# Reading a minibinder interface on glycine cleavage system H protein

The binder covers a patch of the glycine cleavage system H protein from Paenibacillaceae where strands, loops and short helical stretches meet. This surface mixes hydrophobic side chains with polar groups and a glutamate, and the 65-residue minibinder lays two helices against it.

Target sequence: MEIVQEYKYSEGHIWVRIDGNRATIGLTDFAQEEFGIIVFIELPEVGEKLTAGEPLGSMESVKTVTELYAPLSGQVLDINRELGSNPGLINMSPYHKGWILTMALEDPSELDGLWDAARYEQTYAHE

Starting binder sequence: MTKEEKKEMIEILRDMIVHIREYVQKRKEERANSKDEEEREFIFRKIEKTYEFIANIEEEIKSLQ

Computed backbone of the complex, before any changes:
Amino acid sequence: MEIVQEYKYSEGHIWVRIDGNRATIGLTDFAQEEFGIIVFIELPEVGEKLTAGEPLGSMESVKTVTELYAPLSGQVLDINRELGSNPGLINMSPYHKGWILTMALEDPSELDGLWDAARYEQTYAHE
Amino acid sequence: MTKEEKKEMIEILRDMIVHIREYVQKRKEERANSKDEEEREFIFRKIEKTYEFIANIEEEIKSLQ
Repeated sequence: MEIVQEYKYSEGHIWVRIDGNRATIGLTDFAQEEFGIIVFIELPEVGEKLTAGEPLGSMESVKTVTELYAPLSGQVLDINRELGSNPGLINMSPYHKGWILTMALEDPSELDGLWDAARYEQTYAHE
Repeated sequence: MTKEEKKEMIEILRDMIVHIREYVQKRKEERANSKDEEEREFIFRKIEKTYEFIANIEEEIKSLQ
């Protein structure tokens, strides 16, 4: 399982990189292996408000369709527009080129509910 | 990128295309079995976008060669 030690993680397989009052999010390496090749992703629009624990969008792989859940509340600042024509970036480069969106944090205390890398690995290493 | 890294990437990309083509076949069968015009159009548009994705992967493979 490839993991970035500095990132935070949701139970819903979203990695989070914190940069001040902003966050970048994407899908973990573990999850992209489980989901298979991503062929479509539905993302919110820039300026849209996300609520922690609620759907932010959806993703279709060659195997299945699943919802993506927001790890934090806040406003979408930017989306990865390359994913529209090249969704396989999520599979090929989940922690770098496969980033999904950036957002402004509404409530930094929500970071306390995210997992560190050790907790995420321990939870999913047996699967 | 080293020559070995390019070779590994090309192999991965070609394997992706195989699986994506299988997905396309499943979506074509789904469309053929649908009587709902809006559903058939939606599936058709997904198939079109999926071929664009395949074409983009093929261009990437070409650029690595």

All structures and effects on binding here are a model's estimates, not measurements. Each candidate is built from and compared with the reference, the best design so far. Replacements are always in the binder.

## 1. Lys46 and Phe53

Lys46 to Arg accompanies Phe53 to Gln. Lys46 touches target Phe40 and forms a salt bridge with target Glu60; Phe53 rests on target Val39, Asn86, Pro87 and Gly88. True or false: this candidate is predicted to outperform the starting design?

Prediction: True, and it becomes the reference. Arg46 keeps both interactions, while Gln53 touches target Pro87 and hydrogen-bonds to the backbone of target Ile38. An amide may suit this exposed backbone better than a phenyl ring, though neither replacement is tested alone.

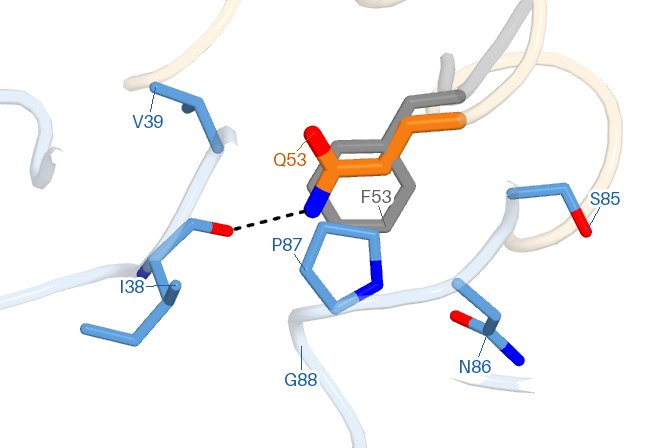
Phe53 to Gln near target Ile38, Val39 and Pro87, with the old side chain gray, the new orange and the target's residues blue. Only one of the repeated predictions is pictured each time, with dashes for its possible hydrogen bonds; the text follows the consensus of the predictions, so the two can differ.

## 2. Tyr23

Tyr23 lies against target Val39, Glu60 and Val62, hydrogen-bonding to the glutamate. Is Tyr23 to Asn expected to be affinity-enhancing, affinity-reducing or affinity-neutral?

Prediction: Strongly affinity-reducing. No reliable binding arrangement emerges. Asparagine is probably too short to cover the valines and reach the carboxylate.

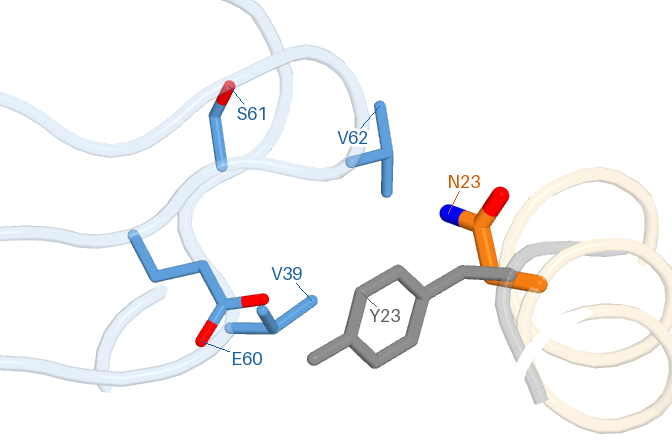
Tyr23 to Asn, overlaid on the earlier pose, beside target Val39, Glu60 and Val62.

## 3. His19 and Thr50

His19 touches target Ile37, while Thr50 makes no consistent contact. Is His19 to Gln with Thr50 to Leu predicted to be favourable or unfavourable for binding?

Prediction: Favourable, and both carry forward. Gln19 stays against target Ile37, and Leu50 reaches target Val39, as does the binder's Gln53. Added hydrophobic packing is a plausible cause, but the two replacements cannot be separated.

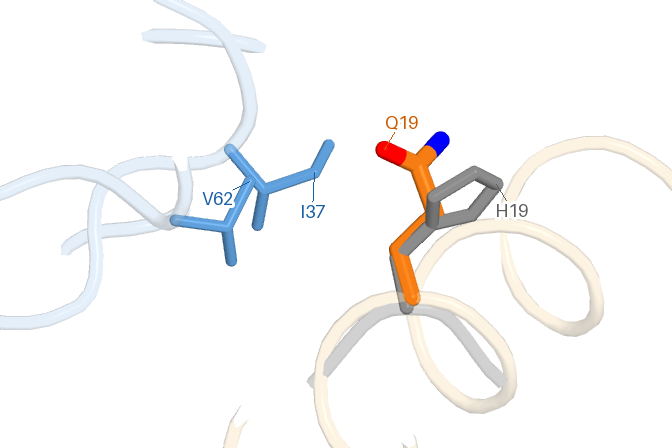
His19 to Gln near target Ile37 and Val62.

## 4. Met16 and Tyr23

Met16 contacts target Ile37 and Met92; Tyr23 contacts the two target valines and bonds to target Glu60. True or false: Met16 to Ile with Tyr23 to Phe is expected to beat the reference?

Prediction: False; it does far worse, with no dependable placement on the target. Phenylalanine lacks the hydrogen-bonding hydroxyl, and branched isoleucine may fit poorly where flexible methionine sits. Either could be responsible.

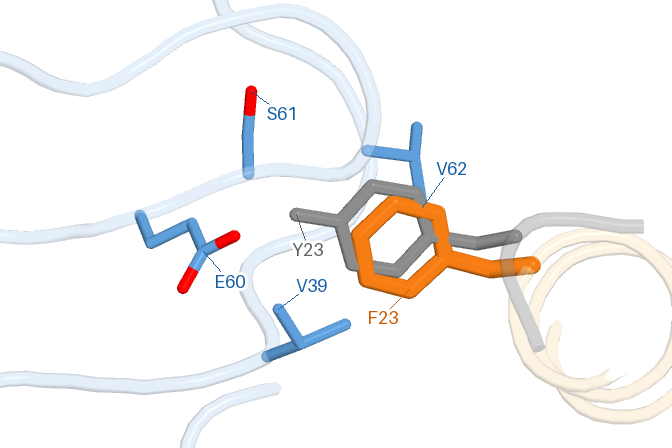
Tyr23 to Phe beside target Val39, Glu60 and Val62.

## 5. Tyr23

Tyr23 still spans target Val39, Val62 and Glu60. Does Tyr23 to Gln enhance, reduce or preserve predicted affinity?

Prediction: It reduces it sharply, and the binder's placement is uncertain. Glutamine can donate a hydrogen bond but presumably cannot replace the ring's broad, rigid surface.

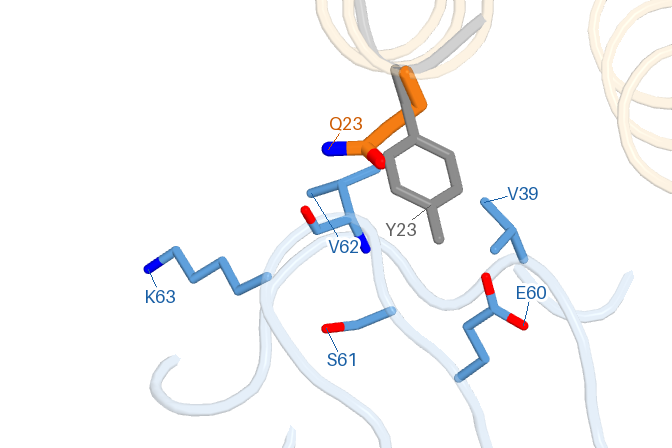
Tyr23 to Gln, overlaid on the earlier pose, near target Val39, Glu60 and Val62.

## 6. Tyr23

Tyr23 offers a ring to the target's valines and a hydrogen bond to its Glu60. Is Tyr23 to His favourable or unfavourable for modelled binding?

Prediction: Very unfavourable. His23 keeps the bond to target Glu60 and touches target Val62, and binder Arg27 gains a salt bridge to the same glutamate. Contact with target Val39 disappears, however, suggesting that the hydrogen bond is insufficient without tyrosine's reach and packing.

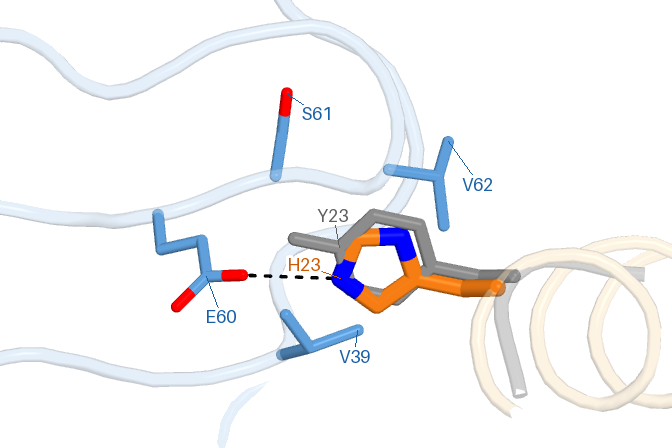
Tyr23 to His beside target Val39, Glu60 and Val62.

## 7. Arg46 and Gln53

Arg46 touches target Phe40 and pairs with target Glu60. Gln53 bonds to the target's Ile38 backbone and touches its Val39 and Pro87. True or false: Arg46 to Met with Gln53 to Val should improve predicted binding?

Prediction: False; it underperforms. Met46 retains target Phe40 and Val53 retains target Pro87, but the salt bridge and backbone bond vanish, and binder Tyr23 loses target Val39. Nonpolar packing apparently does not make up for these losses.

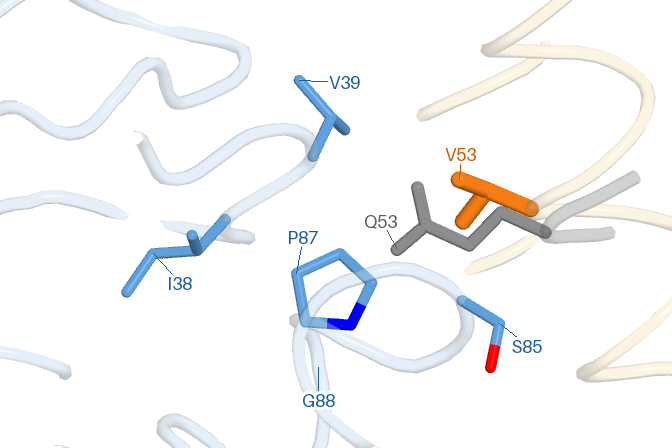
Gln53 to Val near target Ile38, Val39 and Pro87.

## 8. Ile12

Ile12, in the first helix, rests on target Met92. Is Ile12 to Arg expected to be affinity-enhancing, affinity-reducing or affinity-neutral?

Prediction: Affinity-enhancing, making this the new reference. Arg12 still touches target Met92 and adds a hydrogen bond to the backbone of target Asn91, although binder Gln53 loses target Val39. Arginine probably serves twice, packing with its stem and bonding with its tip.

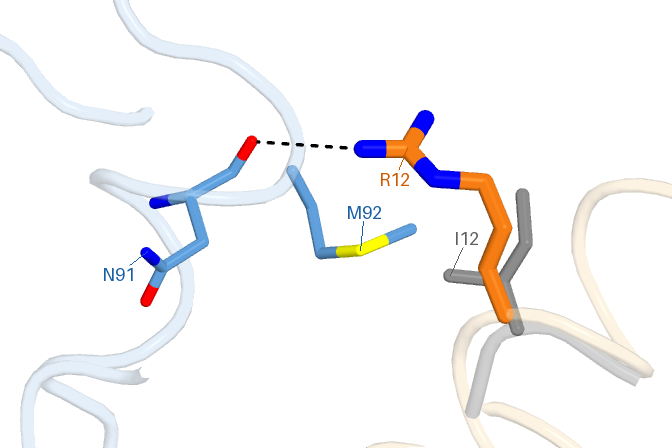
Ile12 to Arg beside target Asn91 and Met92.

## 9. Phe42 and Lys49

Phe42 has no stable target contact, and Lys49 only grazes target Gly84. Is Phe42 to Tyr with Lys49 to Asn predicted to be favourable or unfavourable?

Prediction: Neither; it looks neutral, so the reference stands. Tyr42 remains unengaged, while Asn49 hydrogen-bonds to the target's Gly84 backbone. Binder Gln53 moves its backbone bond from target Ile38 to Val39, which it also packs against.

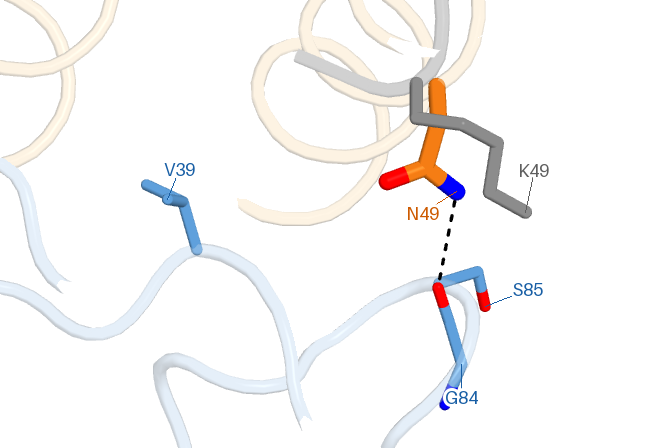
Lys49 to Asn near target Val39, Gly84 and Ser85.

## 10. Lys49 and Ile57

Lys49 and Ile57 lightly brush target Gly84 and Asn86, respectively. True or false: Lys49 to Asn with Ile57 to His is predicted to outperform the reference?

Prediction: False; they roughly tie. Asn49 again bonds to target Gly84, and binder Gln53 makes the same switch. His57 hardly engages target Asn86, which may explain why it adds nothing apparent.

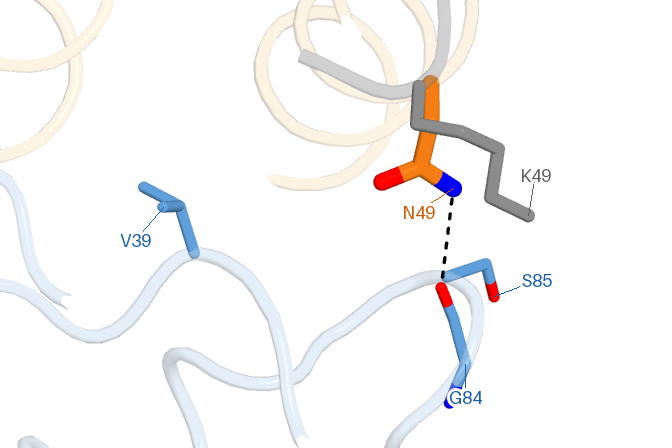
Lys49 to Asn, from the candidate containing His57, near target Gly84 and Ser85.

## 11. Lys49

Lys49 sits just within reach of target Gly84. Does Lys49 to Asn alone enhance, reduce or preserve predicted affinity?

Prediction: It roughly preserves it, and is not retained. The new bond and the binder's Gln53 switch both recur, tying them to this replacement, while binder Tyr23 loses some packing on target Glu60. The rearrangement, or the cost of displacing water, may cancel the bond's benefit.

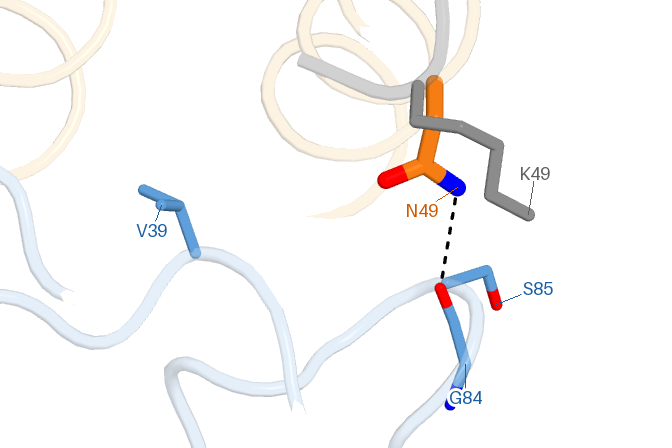
Lys49 to Asn alone, near target Val39, Gly84 and Ser85.

## 12. Lys7 and Lys49

Lys7 has no lasting target contact, and Lys49 skims target Gly84. Is Lys7 to Gln with Lys49 to Asn favourable or unfavourable for computed binding?

Prediction: Neither. Gln7 stays off the interface, and Asn49 brings the same bond and rearrangement as before. The reference is unchanged.

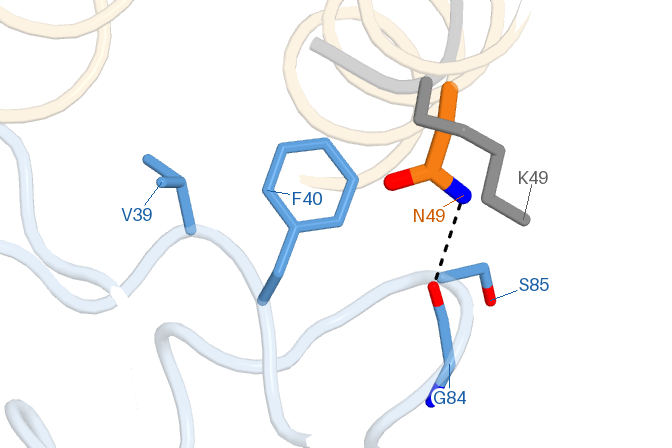
Lys49 to Asn near target Val39, Phe40, Gly84 and Ser85.

## 13. Ile20 and Glu52

Ile20 lies on target Ile37, and Glu52 on target Ser85. True or false: Ile20 to Phe with Glu52 to Ala is expected to beat the reference?

Prediction: False; it does worse. Phe20 reaches target Ile37, Gly88, Asn91 and Met92, but Ala52 loses contact and the binder sits differently. The bulky ring may displace an otherwise good fit, though the loss at position 52 could contribute.

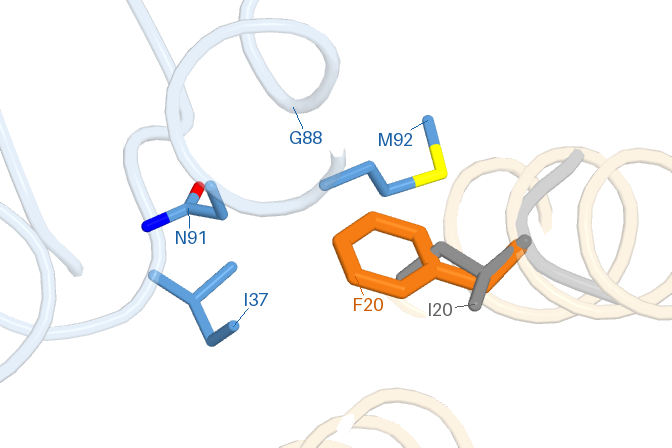
Ile20 to Phe, with the old binder overlaid on the new pose, near target Ile37, Gly88, Asn91 and Met92.

## 14. Tyr23 and Asn56

Tyr23 engages target Val39, Glu60 and Val62; Asn56 bonds to the target's Ser85 backbone. Is Tyr23 to Ser with Asn56 to Ser expected to be affinity-enhancing, affinity-reducing or affinity-neutral?

Prediction: Strongly affinity-reducing. Ser56 keeps the backbone bond, but Ser23 scarcely reaches target Val62. New binder contacts with target Glu60 and Phe40 do not compensate. Given the earlier candidates, losing tyrosine is the likelier cause.

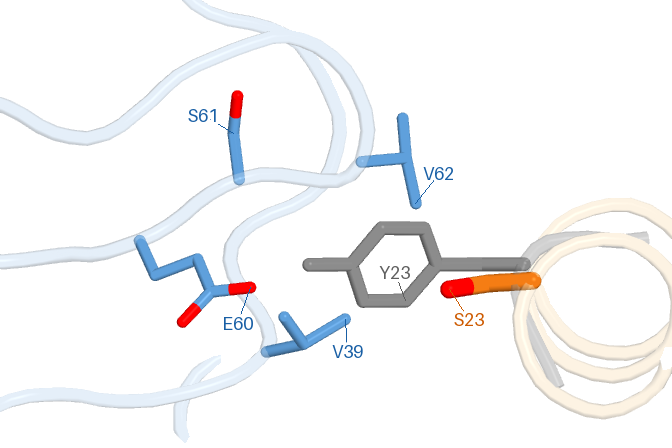
Tyr23 to Ser near target Val39, Glu60 and Val62.

## 15. Met16 and Gln53

Met16 contacts target Ile37, Gly88 and Met92; Gln53 bonds to target Ile38 and touches target Pro87. Is Met16 to Pro with Gln53 to Arg predicted to be favourable or unfavourable?

Prediction: Very unfavourable. Arg53 bonds to the target backbone at Val39 and Gly84, but Pro16 keeps only target Ile37, and binder Arg12, Tyr23 and Glu52 each lose a contact. Proline probably distorts the first helix, although arginine's effect is not isolated.

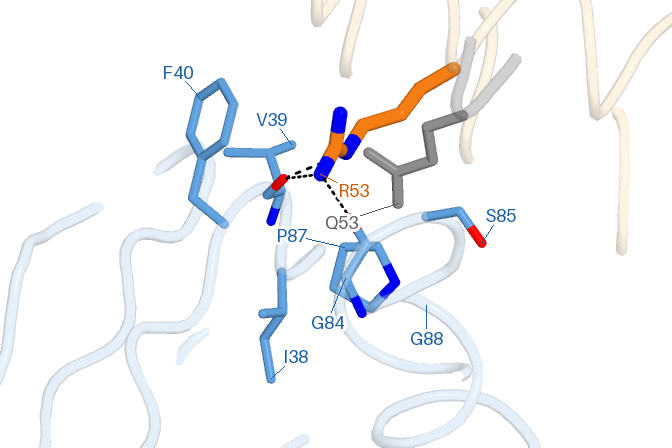
Gln53 to Arg near target Ile38, Val39, Phe40, Gly84 and Pro87.

## 16. Glu22

Glu22 makes no regular contact with the target. True or false: Glu22 to Ala improves predicted binding?

Prediction: False; the two are about level, and the reference stays. Ala22 is also clear of the target and, being comfortable in helices, probably disturbs little.

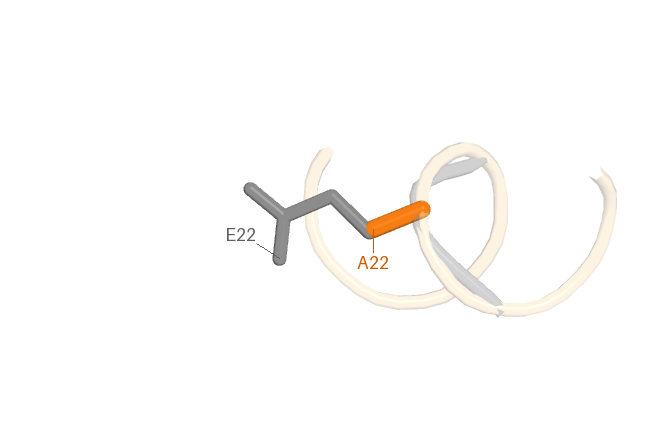
Glu22 to Ala, with no target residue near enough to draw.

## 17. Tyr23

Tyr23 covers target Val39 and Val62 while bonding to target Glu60. Does Tyr23 to Trp enhance, reduce or preserve predicted affinity?

Prediction: It reduces it greatly, leaving no trustworthy arrangement. Tryptophan has both a ring system and a donor, but its greater width and differently placed donor presumably mismatch this site.

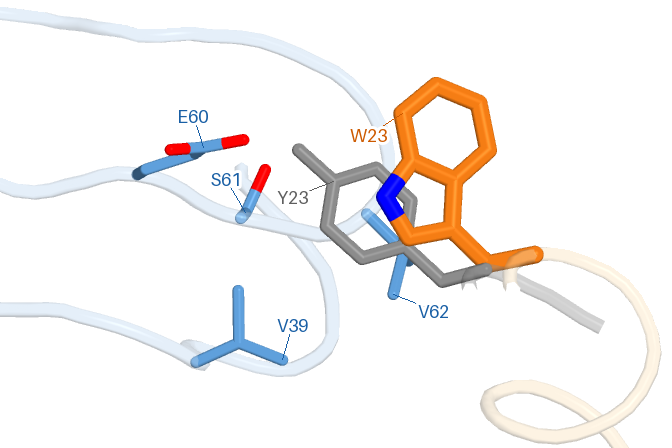
Tyr23 to Trp beside target Val39, Glu60 and Val62.

## What the predictions favour

Candidate 8 is the best overall, carrying Ile12 to Arg, His19 to Gln, Lys46 to Arg, Thr50 to Leu and Phe53 to Gln. It is predicted to bind far better than the starting design, with a confidently modelled interface.

Final binder sequence: MTKEEKKEMIERLRDMIVQIREYVQKRKEERANSKDEEEREFIFRRIEKLYEQIANIEEEIKSLQ

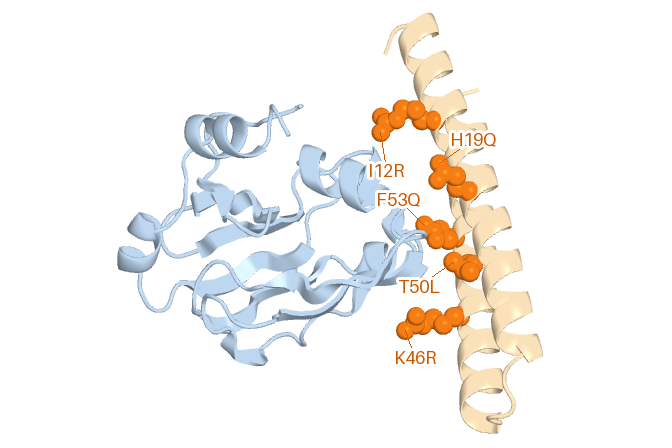
The final complex, with the target pale blue, the binder pale orange and side chains that differ from the start as orange spheres.

The predictions most clearly favour tyrosine at binder position 23, its ring across target Val39 and Val62 and its hydroxyl at target Glu60. Binder Met9, Leu13, Met16 and Ile20 provide hydrophobic cover for the target's Ile37 and Met92, helped by Gln19, while binder Leu50 covers target Val39.

Around this packing, the predictions favour polar side chains with the reach to meet a partner. Binder Arg12, Gln53 and Asn56 bond to the target backbone at Asn91, Ile38 and Ser85, respectively, and binder Arg46 pairs with target Glu60. Of these, only Arg12 has its benefit shown in isolation.

The predictions argue against replacing binder Tyr23 and, less cleanly, against proline or isoleucine at 16, a bulky ring at 20, or making both 46 and 53 nonpolar. The replacements tried at binder positions 7, 22, 42, 49 and 57 offer no evident gain, even when one adds a hydrogen bond.